Engineer: The target is an immunity protein 35 domain-containing protein from Chryseobacterium sp. Leaf405, with this sequence: MLTDKEMLEIANKYIKELEQQTNMELEIPKDFVRKSYGNIYDYVGKNRRLAGNAPFLVENMTGKIVVFGTSEDDNYYIREYEAGRWPKISMKKS

The starting design is this nanobody: DVQLVESGGGLVQPGGSLRLSCAASESFSLSGIVAWYRQGPGEQRELVAVIFTSGDTFYADSVKGRFTISRDNAKNMVYLLMSNLRPEDTAVYYCNRLTNDPWGQGTQVTVSS

In silico complex, binder last:
């Protein structure tokens, strides 16, 4: 199981990817939501306000990054994740 | 359609080395964020290493300094070089992206004297 330090390291590296995609400087606030299955992080712009950014979960067993949506509040996505309905699963079968 | 194939596993002595390969079809790109995982007997699947789009890497503490993840974008391949293997590294190893893709079959690594 990943530690808080390890999950934050993954989170920061993911944000570095987003910086490249958005051409913006981003940071993760010190506050995060701890769950039994992982840590939920937000992110903000260092020099300007963001619109439409969504928090993301780093799972403590896998390090998998689960990005929440922006069309509902955060509690909606948390409930959907805990129920096994988020993220939406591809219906393609091998 | 899309197939993710792990390979390169086998039986190896403690202290030995193996290189695992993660291959995918042309339509299943491995140029983004890709990770290796492992699942030992009776255990949950755990993260081993991640390679990010930039080429930056992450390693679980249990494998730091012994394992190296790498990628060849031209071949659409991701690798895990495992060195100084220990019995506790025995597991089925999987590669996957950080998306909703199904898991592959994995490749068995067994470290035994």
């Amino acid at each position: 199981m990943l530690t808080d330090k390890e999950m934050l390291e993954i989170a920061n590296k993911y944000i570095k990817e987003l910086e490249q995609q958005t051409n913006m400087e981003l940071e993760i606030p010190k506050d995060f939501v701890r769950k039994s299955y992982g840590n939920i992080y937000d992110y903000v712009g260092k020099n300007r306000r963001l619109a439409g950014n969504a928090p993301f979960l780093v799972e403590n067993m896998t390090g998998k990054i689960v990005v929440f949506g922006t069309s509902e509040d955060d509690n909606y996505y948390i409930r959907e994740y805990e129920a096994g309905r988020w993220p939406k699963i591809s219906m393609k079968k091998s | 359609d899309v197939q993710l194939v792990e390979s390169g596993g086998g039986l190896v002595q403690p202290g030995g080395s193996l290189r695992l390969s993660c291959a995918a079809s042309e339509s299943f790109s491995l140029s983004g964020i890709v990770a290796w995982y492992r699942q030992g007997p009776g255990e949950q699947r755990e993260l081993v290493a991640v390679i990010f789009t930039s080429g930056d890497t992450f390693y679980a503490d249990s494998v730091k300094g012994r394992f190296t993840i790498s990628r060849d974008n031209a071949k659409n391949m991701v690798y895990l070089l495992m060195s100084n293997l220990r019995p506790e590294d025995t597991a089925v190893y999987y590669c996957n992206r950080l998306t909703n893709d199904p898991w592959g079959q994995g490749t068995q690594v067994t470290v035994s004297s």

How does it sit?

Analyst: Numbering each chain sequentially, rather than by an antibody scheme, the binder's CDR2 lies along a helical face of the target, reaching E6, E9, I10, K13 and E17. CDR3 meets the target's strand at K64 and I65, while the framework rests against its loop residues M61 and T62. All structures here are predictions, and every verdict on binding is computed from them, not measured.

Engineer: Call the best design so far the incumbent, beginning with this one. What does D101E in CDR3 do?

Analyst: Expected binding is about the same, so the incumbent stays. Neither acidic side chain keeps steady contact with the target, so the extra length apparently has nothing to reach. Elsewhere, binder D56 gains a salt bridge to target K16, without evident benefit.

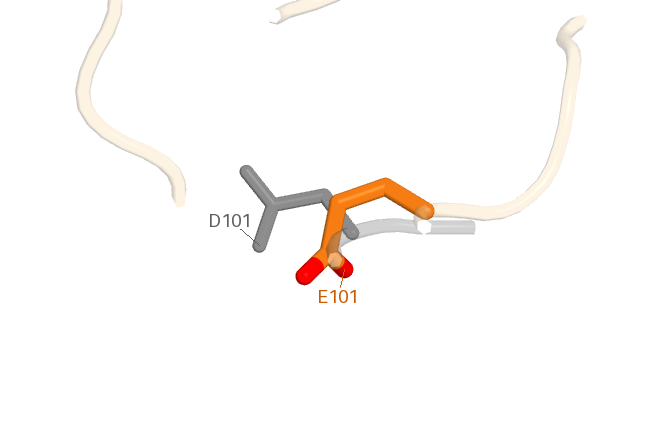
D101E is shown with the old side chain gray and the new one orange; target residues, blue in these close-ups, are too distant to appear here. In every panel, a dashed line is a polar contact in that particular model; the description keeps to bonds found in a majority of the models.

Engineer: What about D56N in CDR2 together with L98M in CDR3?

Analyst: That design is expected to be a weaker binder and is dropped. Binder D56 forms a salt bridge with target K13, and L98 lies against target K64 and I65. With both replaced, the nanobody cannot be placed reliably, and this design alone cannot say which change is responsible.

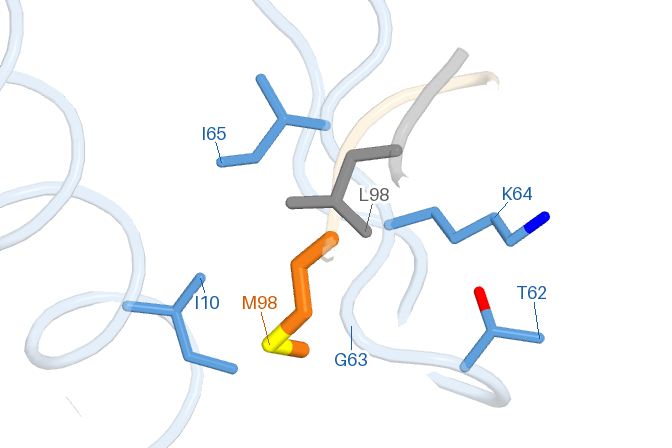
L98M is shown with target I10, T62, G63, K64 and I65.

Engineer: And F52W, in CDR2?

Analyst: It is expected to bind about as well as the incumbent, which stays. Phenylalanine touches target K13 and E17, and the larger tryptophan also reaches I10, Y14 and I65. Binder D56 gains the K16 salt bridge, while T57 loses its backbone hydrogen bond to target K13. There seems to be room for a bigger ring, but no net reward.

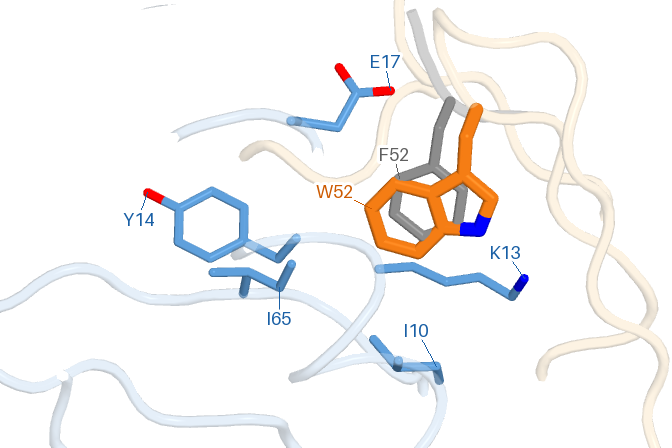
F52W is shown with target I10, K13, Y14, E17 and I65.

Engineer: How does F58L fare, further along CDR2?

Analyst: A weaker binder is expected, so F58 remains. Its ring spreads across target L2, E6, E9 and I10, whereas the leucine design has no dependable placement. Leucine is also hydrophobic, so this patch probably needs the breadth of a flat ring.

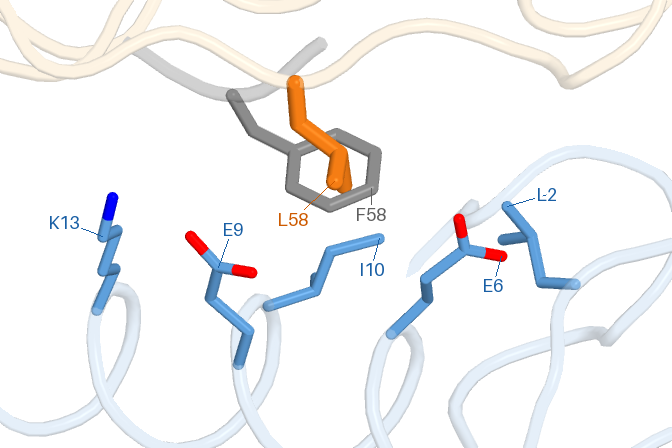
F58L is shown with target L2, E6, E9, I10 and K13.

Engineer: What happens with D56N alone?

Analyst: This is expected to be a weaker binder, and it is set aside. Asparagine keeps roughly the shape of aspartate but lacks the charge for a salt bridge to target K13. The binding position becomes uncertain, so the cause is hard to establish. This change suffices for a setback, leaving the effect of L98M unknown.

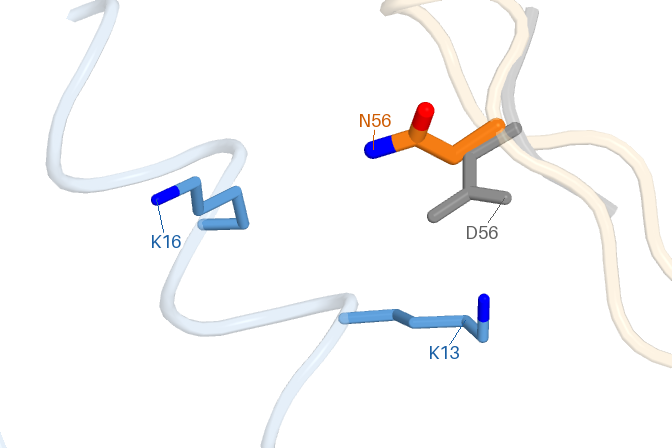
D56N is shown with target K13 and K16.

Engineer: And S54G, also in CDR2?

Analyst: Predicted binding hardly moves, and the incumbent stands. Serine makes a backbone hydrogen bond to target E17, while glycine has no lasting contact. Binder D56 again picks up target K16, which may compensate, or the lost bond may simply matter little.

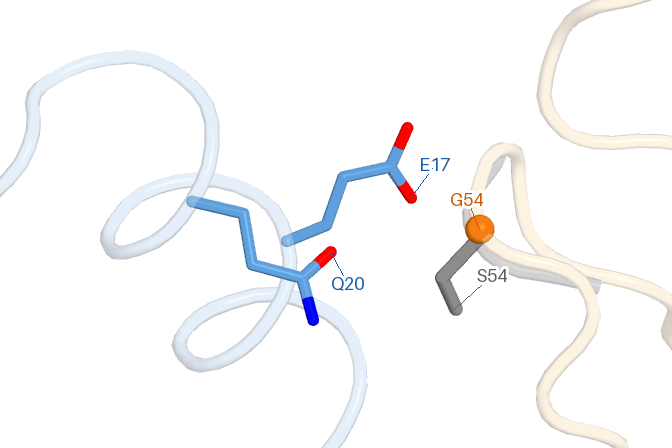
S54G is shown with target E17 and Q20.

Engineer: What about its neighbor, with T53S?

Analyst: Neither a stronger nor a weaker binder is expected, so T53 stays. Serine retains the hydroxyl and both hydrogen bonds to target E17, and it sits against that residue. Binder F52 shifts from target E17 to Y14. The threonine methyl group appears dispensable.

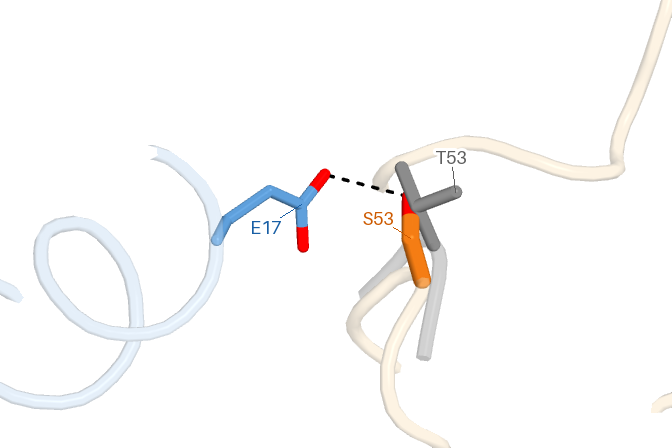
T53S is shown with target E17.

Engineer: What comes of N96E and N100G together, in CDR3?

Analyst: The pair is expected to make a stronger binder, and this design becomes the incumbent. Binder N100 rested against target P87, whereas G100 makes a backbone hydrogen bond to target K64, and T53 settles against target E17. Position 96 has no consistent contact before or after. Glycine may let the loop bend toward the strand, and glutamate may suit the nearby lysine, but neither change is isolated.

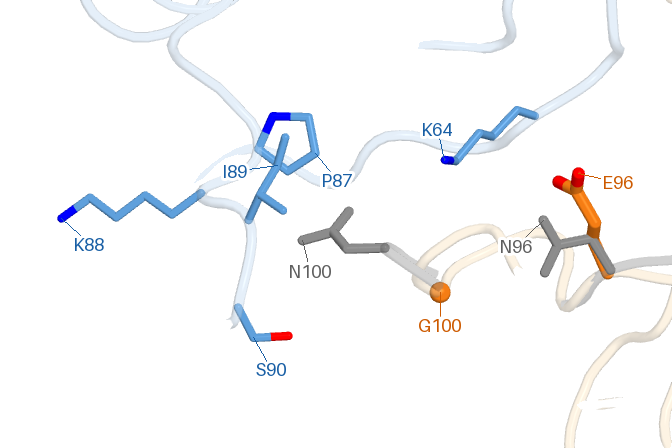
N100G and N96E are shown with target K64, P87, K88, I89 and S90.

Engineer: On that incumbent, what does F52Y do?

Analyst: It is expected to be a weaker binder, so phenylalanine stays. Both rings touch target K13, and the contacts do not explain the difference. Since tryptophan was tolerated earlier, bulk seems an unlikely cause. The added hydroxyl may be poorly accommodated.

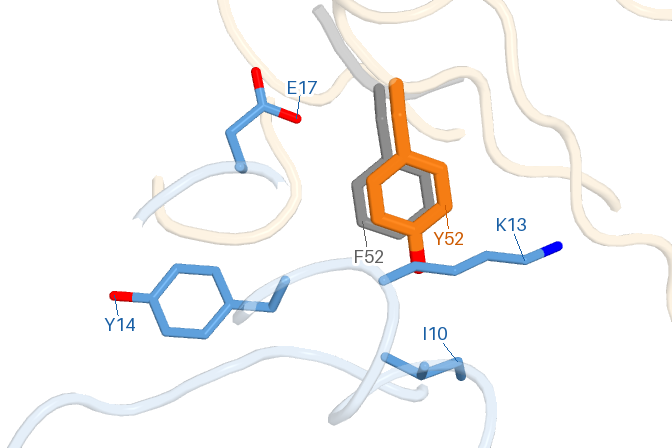
F52Y is shown with target I10, K13, Y14 and E17.

Engineer: And S54T?

Analyst: Here a stronger binder is expected, and the change is carried forward. In the incumbent, serine only grazes target E17 and Q20, while threonine sits firmly against E17. Binder F52 also gains target I10 and Y14, although T53 loses its backbone hydrogen bond to E17. The added methyl plausibly improves the fit to the helix in a way neither serine nor glycine can.

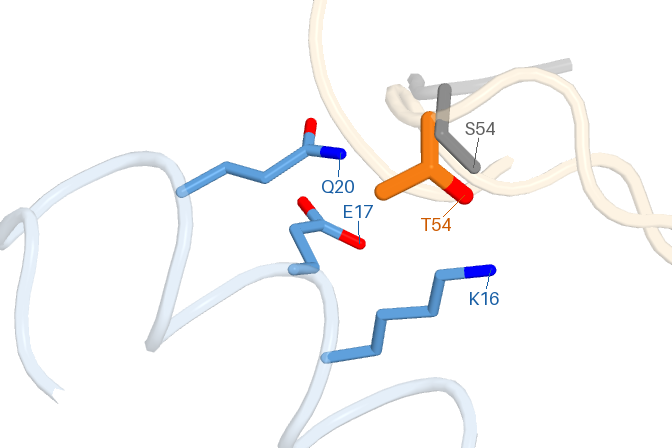
S54T is shown with target K16, E17 and Q20.

Engineer: How about F58P with R97F in CDR3?

Analyst: That combination is expected to be a much weaker binder and is discarded. Binder F58 covers target L2, E6, E9 and I10, while R97 only brushes target K64. The changed nanobody finds no convincing position. Losing the ring is a plausible cause, given F58L, and proline could also distort the backbone, but R97F may contribute.

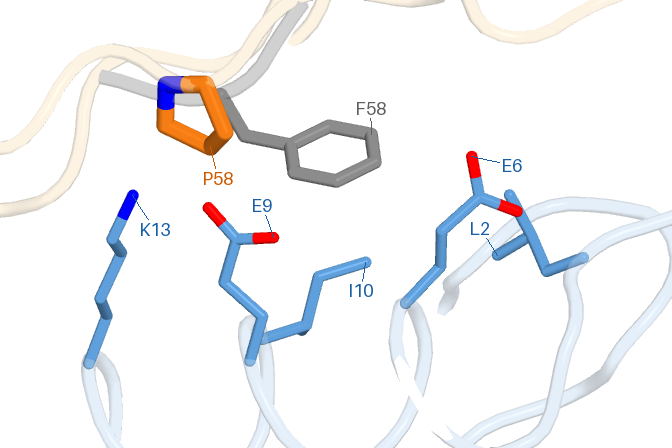
F58P, laid onto the earlier design's pose, is shown with target L2, E6, E9, I10 and K13.

Engineer: What does L98E do?

Analyst: The expectation is a far weaker binder, so L98 is retained. Leucine nestles against target G63, K64 and I65 and shares a backbone-to-backbone hydrogen bond with I65. Glutamate keeps only the K64 contact. Binder T99 also loses I65, and G100 and D101 lose their backbone hydrogen bonds to K64. Despite the nearby lysine, this spot seems to need a hydrophobic side chain to hold CDR3 against the strand.

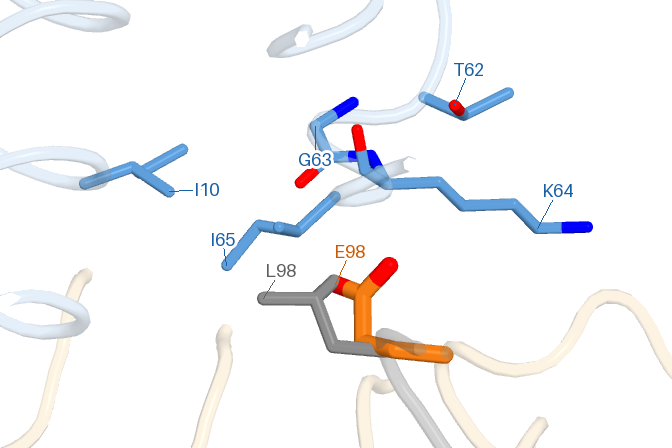
L98E is shown with target I10, T62, G63, K64 and I65.

Engineer: And I33L, in CDR1?

Analyst: A much weaker binder is expected, and the incumbent holds. Both residues touch target E17, but with leucine, binder D101 and W103 lose their contacts with target K64. The two side chains are the same size and branch differently, so shape may matter, though the local contacts do not account for so large a drop.

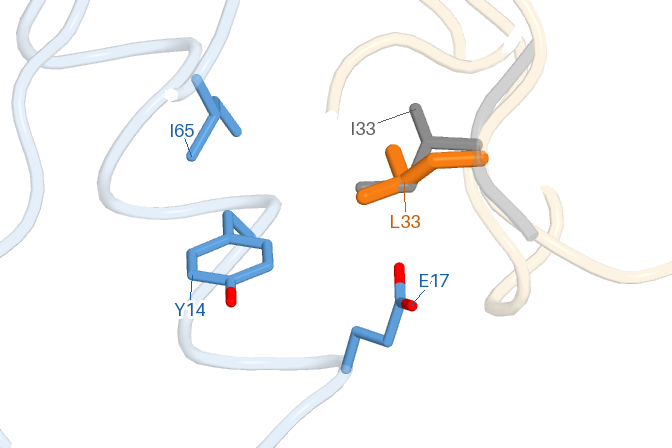
I33L is shown with target Y14, E17 and I65.

Engineer: What about F52S combined with L98E?

Analyst: This design is expected to be a far weaker binder and is not kept. It removes the ring lying against target I10, K13 and Y14, along with the leucine at target G63, K64 and I65, and no reliable arrangement emerges. L98E is very costly by itself, so the serine's share is unknown.

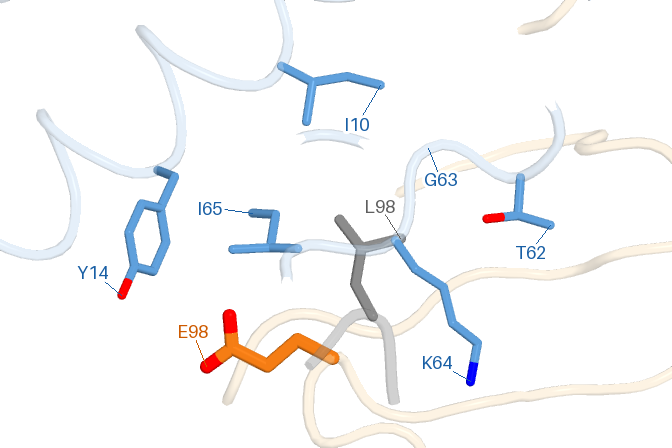
L98E, laid onto the earlier design's pose, is shown with target I10, Y14, T62, G63, K64 and I65.

Engineer: How does D56L compare?

Analyst: Expected binding is essentially unchanged, so D56 stays. In this incumbent, aspartate touches target K13 and forms a salt bridge with K16, while leucine lies against both lysines. Binder T53 regains its backbone hydrogen bond to target E17, and D101 loses its bond to target K64. Contact with the lysines' hydrocarbon stems may substitute for charge pairing, which could explain why asparagine, poorly suited to either role, fared worse earlier.

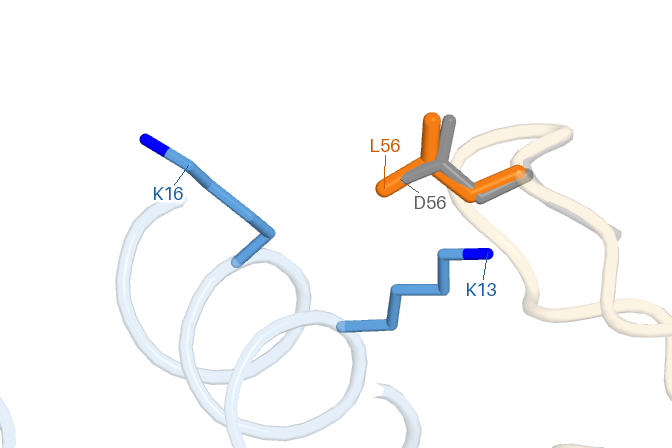
D56L is shown with target K13 and K16.

Engineer: And I33P?

Analyst: Proline gives what is expected to be a stronger binder, and the design takes over as incumbent. Isoleucine pressed against target E17, while proline only skims Y14 and E17. Binder T53 recovers its backbone hydrogen bond to E17, and T54 reaches target K16. A compact, rigid residue may let CDR2 seat better. Binder D101 and W103 lose target K64 here too, so those losses alone are unlikely to explain I33L.

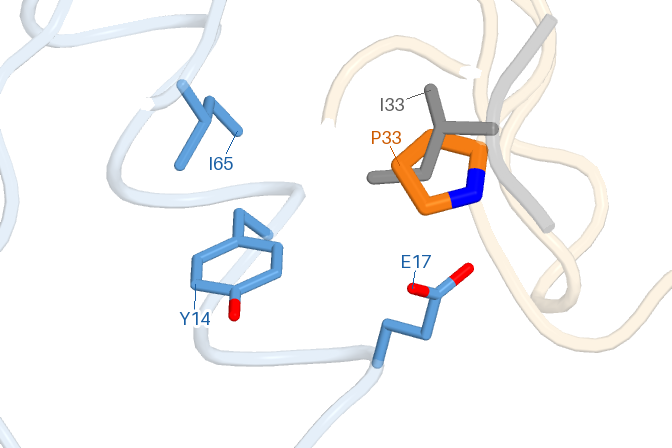
I33P is shown with target Y14, E17 and I65.

Engineer: What do F52H and T54A do together?

Analyst: They are expected to yield a much weaker binder, so neither is adopted. The nanobody sits differently. Position 52 leaves target I10, K13 and Y14 for M1, L2 and M61, where histidine hydrogen-bonds to the M61 backbone. Alanine keeps none of threonine's contacts with target K16, E17 and Q20. A more polar ring and a shorter neighbor probably loosen the hold on the helix, but their effects cannot be separated.

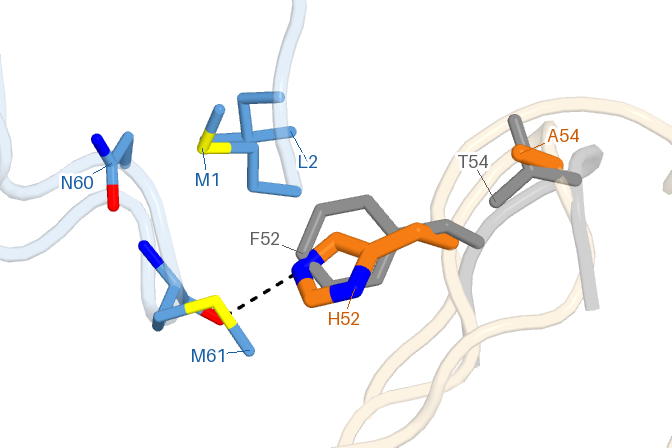
F52H and T54A, with the old binder laid onto the new pose, are shown with target M1, L2, N60 and M61.

Engineer: Which design is best overall?

Analyst: The one carrying I33P, S54T, N96E and N100G: DVQLVESGGGLVQPGGSLRLSCAASESFSLSGPVAWYRQGPGEQRELVAVIFTTGDTFYADSVKGRFTISRDNAKNMVYLLMSNLRPEDTAVYYCERLTGDPWGQGTQVTVSS

It is expected to be a much stronger binder than the start, and its interface is predicted with confidence. In this complex, binder E96 does form a salt bridge with target K64, and S31 makes a backbone hydrogen bond to target Q21.

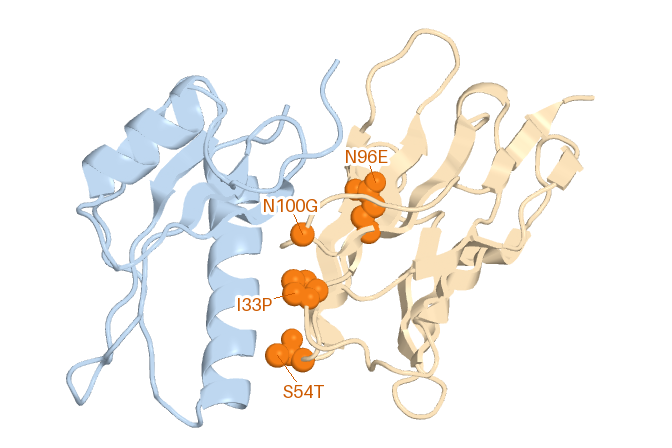
The final complex shows the target in pale blue, the binder in pale orange and the side chains that differ from the start as orange spheres.

Engineer: So what does this target want from a binder?

Analyst: The predictions favor holding its helical face and its strand together. On the helix, they favor binder F58 over target L2 through I10, and phenylalanine or tryptophan at binder position 52, against target I10, K13 and Y14. Position 53 suits a small hydroxyl-bearing residue for target E17, with threonine at 54 and proline at 33. Position 56 accepts aspartate or leucine beside target K13 and K16.

At the strand, they favor hydrophobic binder L98 against target K64 and I65, supported by backbone hydrogen bonds, with E96 and G100 as a pair. They argue against shrinking the ring at binder position 58, and against tyrosine at 52, asparagine at 56, leucine at 33 and glutamate at 98.